Side-chain substitutions in a minibinder against a DUF2262 protein

The target was a DUF2262 domain-containing protein from Bacillales, and the sequence used may represent one domain of it. Its binding site combined an exposed strand with neighboring helix and loop residues, many of them aromatic. All structures and outcomes described here were computed from models of the interface, and none was measured.

Target sequence: MINFEDILHKRLVLSRPLSKNEAEKLNLTNTYFGDEEENSLPKQWFCSIDIEDWKDVEIFVQGNMEKPNEKFIEMAGKILDNFQQHLSRALKYLKEFFPTQEVENYDLSAISFGKLINFDDYLFKGFTIAFIYGDYPYAFQFKVKFKENGWPIGFEGGPL

Starting sequence of the 67-residue minibinder: MPFIIKIETDKDGVFDVKINGKKKEVGEYDPLELFRFWEKDEDGNVIDESIVDVETGTIRTERKTEQ

The predicted pose of the binder on its target:
Amino acid sequence: MINFEDILHKRLVLSRPLSKNEAEKLNLTNTYFGDEEENSLPKQWFCSIDIEDWKDVEIFVQGNMEKPNEKFIEMAGKILDNFQQHLSRALKYLKEFFPTQEVENYDLSAISFGKLINFDDYLFKGFTIAFIYGDYPYAFQFKVKFKENGWPIGFEGGPL
Amino acid sequence: MPFIIKIETDKDGVFDVKINGKKKEVGEYDPLELFRFWEKDEDGNVIDESIVDVETGTIRTERKTEQ
């Protein structure tokens, strides 16, 4: 049995500071790392892991300069232990708005754990599952937002 | 043109939509039914319609009211 919490404790490393060019690209794609409400917030810790049949999935966990936040690692372990369920929920949520998009064309790209912000500007604990739909020149990014209880509450998306 | 769509489901199960920071609503079905988002005036009249095409990464906005 794979223990994702243990893997994350061993593999997460502090993400390097973004260059000006990289930050601009993230702002254009509307990512959680570019959210103004999170700019006073902690650092991102990163690793790539295999989840079931998905290889090299990028995992981000919020923390400080010294370590990733242990509560978010614990949440990540629980969510990843049931990953297919959460993946299915994300894809079903997107299908409500884009029913002509074929499920197999969503490529899982990243999962991020930490504090998110809602439309009312409230911070909450949760995670995102990010996908790339399609290929050059028409790639579209989706980031499905979840509360820590494992249910989706929204998404952000746009062309790459 | 680059654009950003954000959707959240509120407490009553109703979708809140923003496209480039502007509030929209999910449009009603027609035979093509998808990717249609509306801006409404204070009286509830549709004043424009935005169509998102995921396959081409584009958005088109068409005004629904005449001068």

In the starting model, the binder's first strand ran alongside the target's, with binder Ile5, Ile7 and Thr9 forming backbone hydrogen bonds to target Gly157, Phe155 and Ile153, respectively. The binder's second strand lay against target Phe97 and Phe119, while its loops reached the surface around target Phe98 and Phe140. Every substitution below was made in the binder, and each design was compared with the running best, initially this starting sequence.

1. F15V and D16S were made together, and the predicted effect was positive. Both positions lay in the binder's second strand. Val15 kept the contact that phenylalanine had made with target Phe97, Ser16 stayed against target Phe119, and binder Thr9 gained packing against target Tyr93. A compact valine may have fitted better beside the helix, and neutral serine may have suited an aromatic neighbor better than charged aspartate, but their contributions were not separated. Both were carried forward.

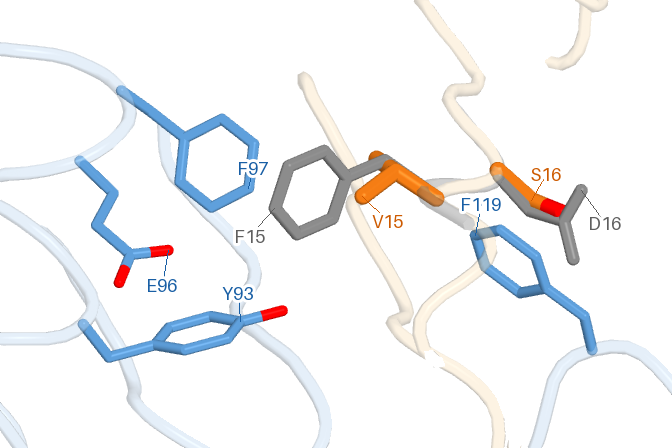
F15V and D16S near target Tyr93, Phe97 and Phe119, with old side chains in gray, new ones in orange and target residues in blue. Dashes in these pictures mark polar contacts in a single prediction; some don't hold up in repeat predictions, and the text doesn't count them.

2. The design carrying L34M and F35L was expected to be a stronger binder. In the running best, loop residue Leu34 had no consistent partner on the target, and its replacement Met34 only grazed target Thr100. Binder Phe35 had rested against target Phe97, Phe98 and Pro99, whereas Leu35 retained just Phe97. Meanwhile, binder Val52 gained contact with target Phe98. Removing the bulky ring may have let nearby side chains settle, although the contacts alone did not clearly explain the gain. This design became the running best.

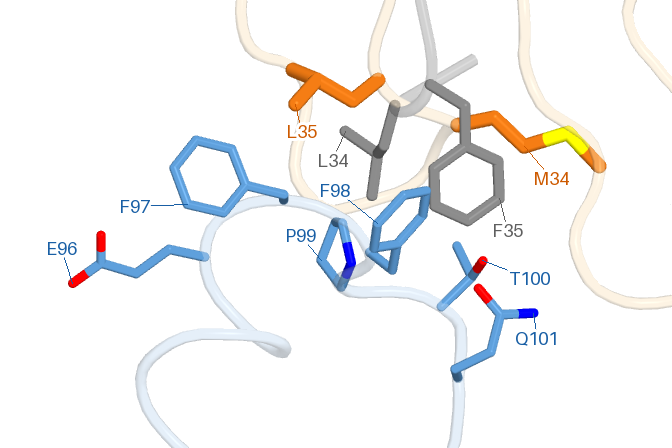
L34M and F35L beside target Phe97, Phe98, Pro99 and Thr100.

3. L35P with V52I was computed to be favorable. Proline shifted the contact at binder position 35 from target Phe97 to Phe98. In the binder's fifth strand, Ile52 remained against target Phe140 but gave up valine's contact with Phe98. Proline restricts the backbone and may have steadied the loop, while isoleucine offered a little more nonpolar surface to an aromatic ring. Either could have helped, and both were kept alongside F15V, D16S and L34M.

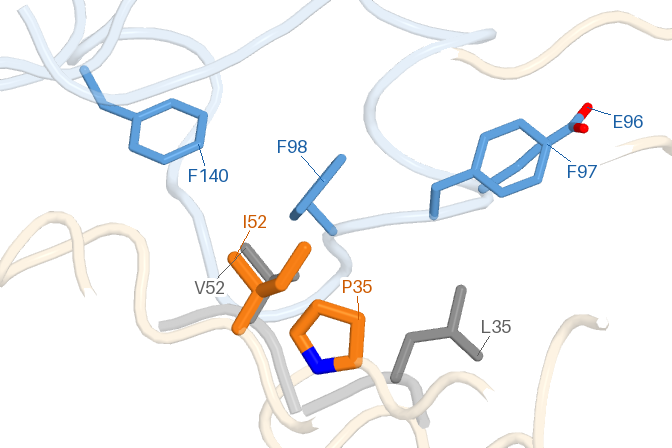
L35P and V52I with target Phe97, Phe98 and Phe140.

4. With I5T and P31A, predicted binding was much weaker. Binder Ile5 had lain against target Gly157 and shared a backbone hydrogen bond with it, while Pro31, in a binder loop, had only brushed target Pro99 and Thr100. The variant could not be placed reliably on the target, so its contacts were unknown. A smaller, polar threonine may have shielded the strand pairing less well, or losing proline may have loosened the loop. Neither substitution was retained.

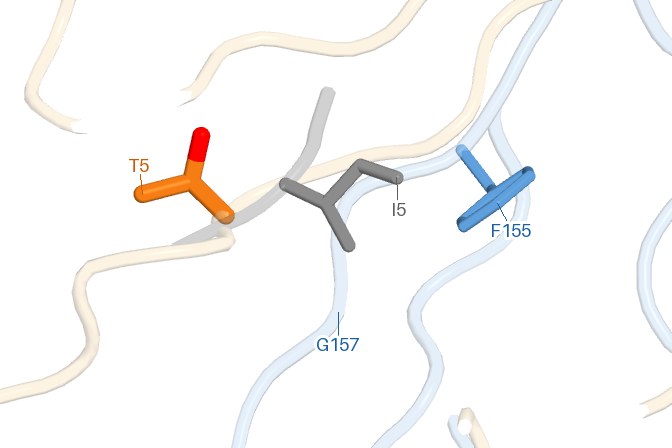
I5T near target Phe155 and Gly157, with the variant superimposed on the earlier design's pose.

5. The combination of V54M and G57Y was predicted to be strongly deleterious. Binder Met54 met the same target residues as valine had: Phe98, Gln101, Tyr133, Phe140 and Phe142. In the binder's sixth strand, where glycine had made only glancing contact, Tyr57 spread over target Tyr133, Gly134, Tyr138, Ala139 and Phe140 and hydrogen-bonded to the Tyr138 backbone. However, binder Glu55 lost its hydrogen bond to target Gln101. The added bulk may have crowded an already filled pocket, so that a broader footprint came with a poorer fit. The running best was unchanged.

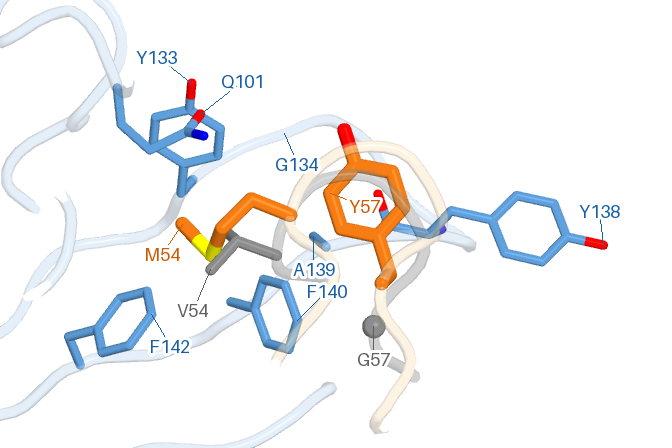
V54M and G57Y among target Gln101, Tyr133, Tyr138, Phe140 and Phe142.

6. Together, E33D and E55Q were predicted to be neutral. Binder loop position 33 stayed at the fringe of target Pro99 and Thr100 with either acidic side chain. Binder Gln55 lost glutamate's hydrogen bond to target Gln101 and made only light contact with that residue, Tyr133 and Tyr138. The bond therefore appeared to be worth little alone, as is common where water competes for polar groups. The pair was not adopted.

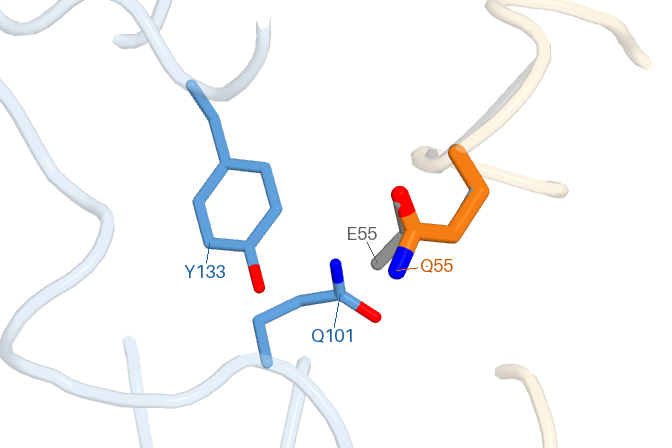
E55Q beside target Gln101 and Tyr133.

7. For I7L with V54E, the predicted effect was strongly negative. In the binder's first strand, Leu7 preserved the contacts with target Phe97 and Phe155, including the backbone bond, and also reached Tyr93. Binder Glu54 hydrogen-bonded to target Gln101, but of valine's aromatic partners it kept only Phe140. Binder Glu55 lost its own bond to Gln101, while Met34 gained contact with target Phe98. The likeliest cost was placing a carboxylate among aromatic rings, which compensate poorly for the water it must shed. The design was set aside.

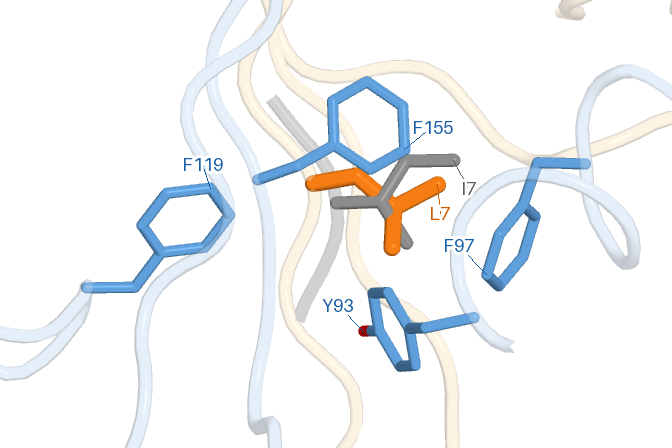
I7L amid target Tyr93, Phe97, Phe119 and Phe155.

8. S16K and E33K left predicted binding about the same. Binder Lys16 lay against target Phe119 as serine had, plausibly through the hydrocarbon part of its side chain. Binder Lys33 remained at the edge of target Pro99 and Thr100 despite the reversed charge. Both positions seemed open enough to solvent to accept a long, charged residue without profiting from it. The running best kept Ser16 and Glu33.

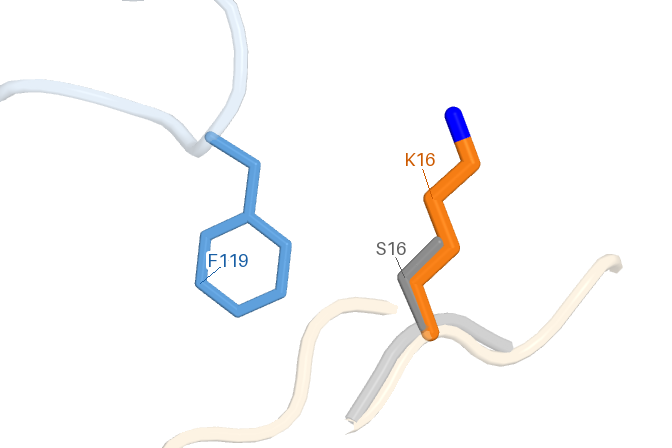
S16K next to target Phe119.

9. Pairing I7L with Y29I was computed to be neutral. Binder Leu7 again added target Tyr93 to the contacts isoleucine had made. In a binder loop, Ile29 exchanged tyrosine's packing against target Pro99 for faint contact with Glu96, Phe97 and Pro99. Elsewhere, binder Ile5 reached target Phe155, and binder Val26 reached Phe97. Leucine thus appeared acceptable at position 7, which pointed to V54E as the main liability in design 7. Neither substitution was carried forward.

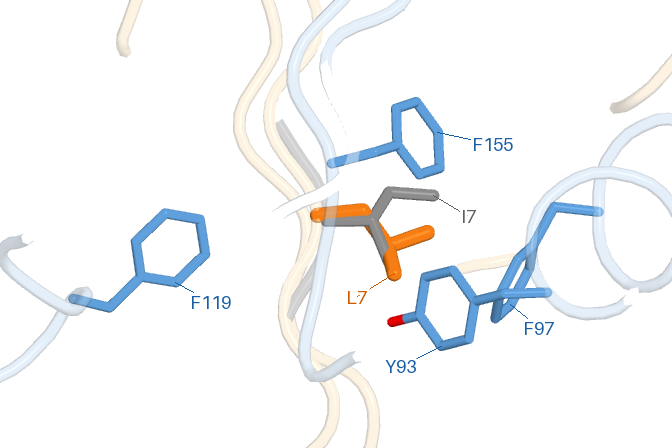
I7L with target Tyr93, Phe97 and Phe155 around it.

10. The design with E8D and Y29D was expected to be a much weaker binder. In the binder's first strand, Asp8 kept glutamate's contacts with target Asn118 and Phe119, its hydrogen bond to the Phe119 backbone and its salt bridge to Lys145. However, binder Thr9 traded its hydrogen bond with target Tyr93 for added bonding and packing with Ile153, and binder Val15 left target Phe97. Binder Ile5 gained target Phe155, but Asp29 lost tyrosine's hold on target Pro99. The shorter acid at position 8 may have tugged the strand out of place to reach its partners. The running best stood.

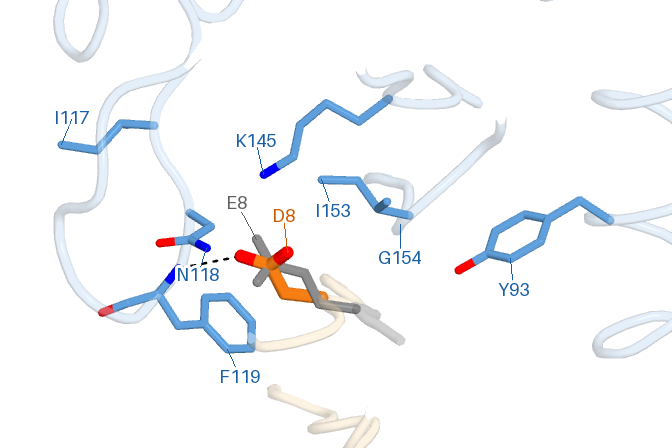
E8D near target Tyr93, Asn118, Phe119, Lys145 and Ile153.

11. When E8D was combined with E33Q, predicted binding was weaker. Binder Gln33 stayed peripheral, skimming target Pro99 and Thr100. Asp8 again preserved glutamate's interactions, and the same rearrangement followed, with binder Thr9 losing its bond to target Tyr93 and binder Val15 losing target Phe97. This repetition, along with the earlier tolerance at position 33, suggested that side-chain length mattered at position 8. The larger drop in design 10 may then have reflected an extra cost of Y29D. This pair was also dropped.

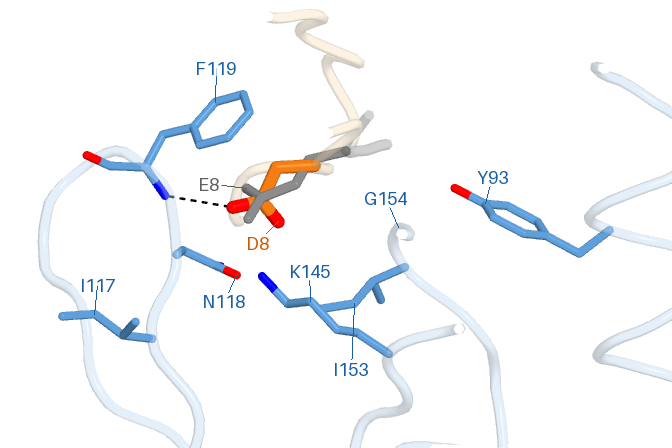
E8D with target Asn118, Phe119 and Lys145, alongside Tyr93 and Ile153.

12. I4H and V15E were jointly computed to be unfavorable. Just before the binder's first strand, Ile4 had scarcely reached target Gly157, whereas His4 leaned against target Glu156 and hydrogen-bonded to it. Binder Glu15 still contacted target Phe97, but brought a negative charge to a ring that valine had covered with nonpolar surface. That mismatch may have outweighed the new hydrogen bond, although neither substitution was tested alone. Ile4 and Val15 stayed in the running best.

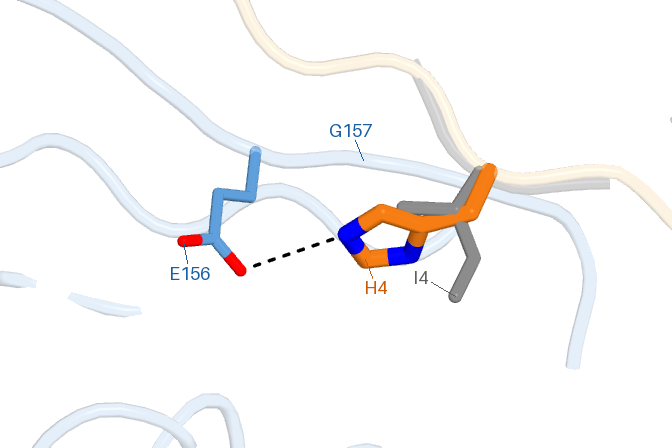
I4H beside target Glu156 and Gly157.

13. P2L with I7V had essentially no predicted effect. Near the binder's amino terminus, Leu2 made the same marginal contact with target Pro159 as proline had. Binder Val7 kept the packing against target Phe97 and Phe155 and the backbone bond to Phe155, while binder Ile5 also came against Phe155. Valine, like isoleucine, is branched and well suited to strands, which probably explained why it could stand in. The running best did not change.

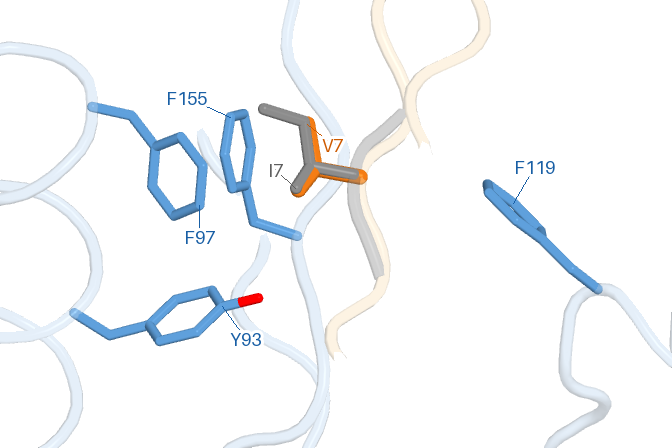
I7V among target Tyr93, Phe97, Phe119 and Phe155.

14. The substitutions V15M and V54L were computed to be highly unfavorable. Binder Met15 still met target Phe97, and Leu54 retained all of valine's partners in the aromatic pocket. Around them, binder Met34 and Pro35 gained target Phe98 and Phe97, respectively, while binder Tyr29 lost target Pro99 and Glu55 lost its bond to target Gln101. Both replacements were nonpolar, so size or shape was the more plausible problem. As in design 5, a longer residue at position 54 may have displaced its surroundings, though Met15 could have contributed. Both valines were kept.

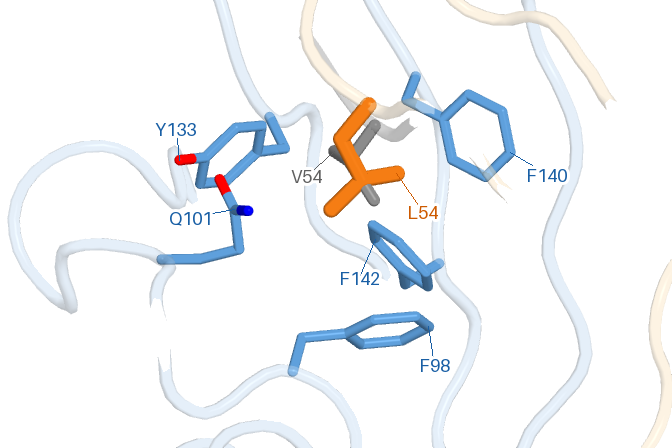
V54L surrounded by target Phe98, Gln101, Tyr133, Phe140 and Phe142.

15. K6M together with E8Y was predicted to be deleterious. In the binder's first strand, Met6 kept lysine's contacts with target Phe119 and Glu156 but removed a positive charge beside that glutamate. Binder Tyr8 lay against target Asn118, Phe119 and Ile153, yet lacked the salt bridge to Lys145 and the hydrogen bond to the Phe119 backbone. Extra nonpolar surface apparently did not make up for the lost polar pairing, and the design was not kept.

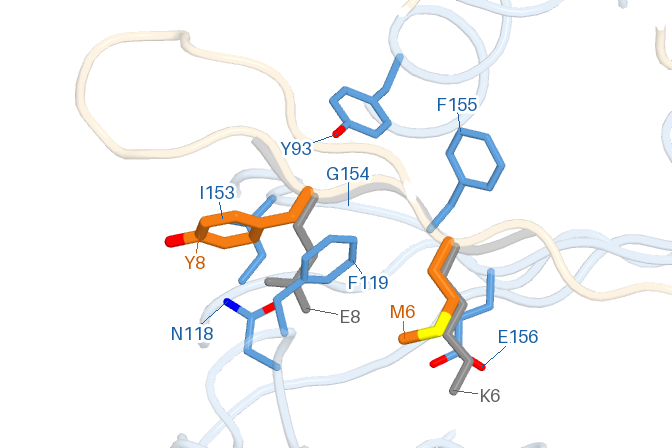
K6M and E8Y near target Asn118, Phe119, Ile153 and Glu156.

16. With K6Y and K18Y, the predicted effect was negative. Binder Tyr6 still touched target Phe119 and Glu156, and Tyr18, on the binder's second strand, still touched Phe119. Binder Val26 gained contact with target Phe97. These contacts offered no clear explanation. Flexible lysines may have fitted around Phe119 more easily than rigid rings, and Lys6 may have complemented the charge of target Glu156. Both lysines were retained.

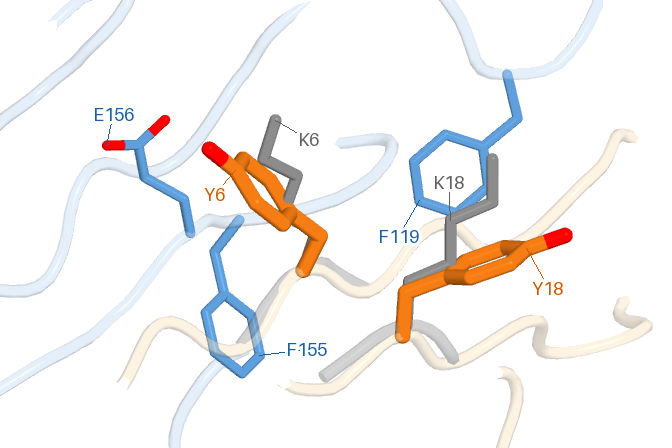
K6Y and K18Y beside target Phe119, Phe155 and Glu156.

The best design overall was design 3, which differed from the start by F15V, D16S, L34M, F35P and V52I. It was expected to be a much stronger binder than the starting sequence, and its interface was modelled with confidence.

Final sequence: MPFIIKIETDKDGVVSVKINGKKKEVGEYDPLEMPRFWEKDEDGNVIDESIIDVETGTIRTERKTEQ

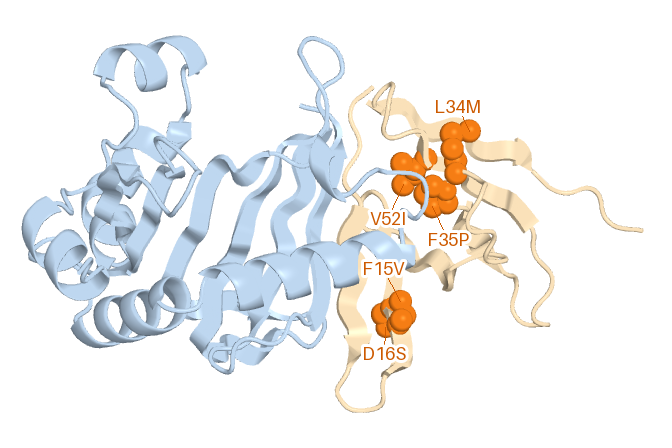
The whole final complex, with the target in pale blue, the binder in pale orange and the side chains that differ from the start as orange spheres.

Taken together, the predictions favored a binder that paired its first strand with the target's through positions 5, 7 and 9. That strand did best with isoleucine at 5, an aliphatic residue at 7, and Thr9 within reach of target Tyr93. Glutamate at binder position 8, bridging to target Lys145, fared better than aspartate or tyrosine, and lysines were preferred at 6 and 18 beside target Phe119.

Against the target's aromatic surfaces, the predictions favored compact nonpolar side chains: binder Val15 on target Phe97, Pro35 on Phe98, Ile52 on Phe140, and especially Val54 in the pocket lined by Phe98, Tyr133, Phe140 and Phe142. Binder positions 2, 16, 33 and 55 appeared more permissive. Because substitutions came in pairs, these preferences remained inferences, but the models argued against added bulk or charge at 15 and 54, an acid at 29, and new contacts gained at the expense of the existing fit.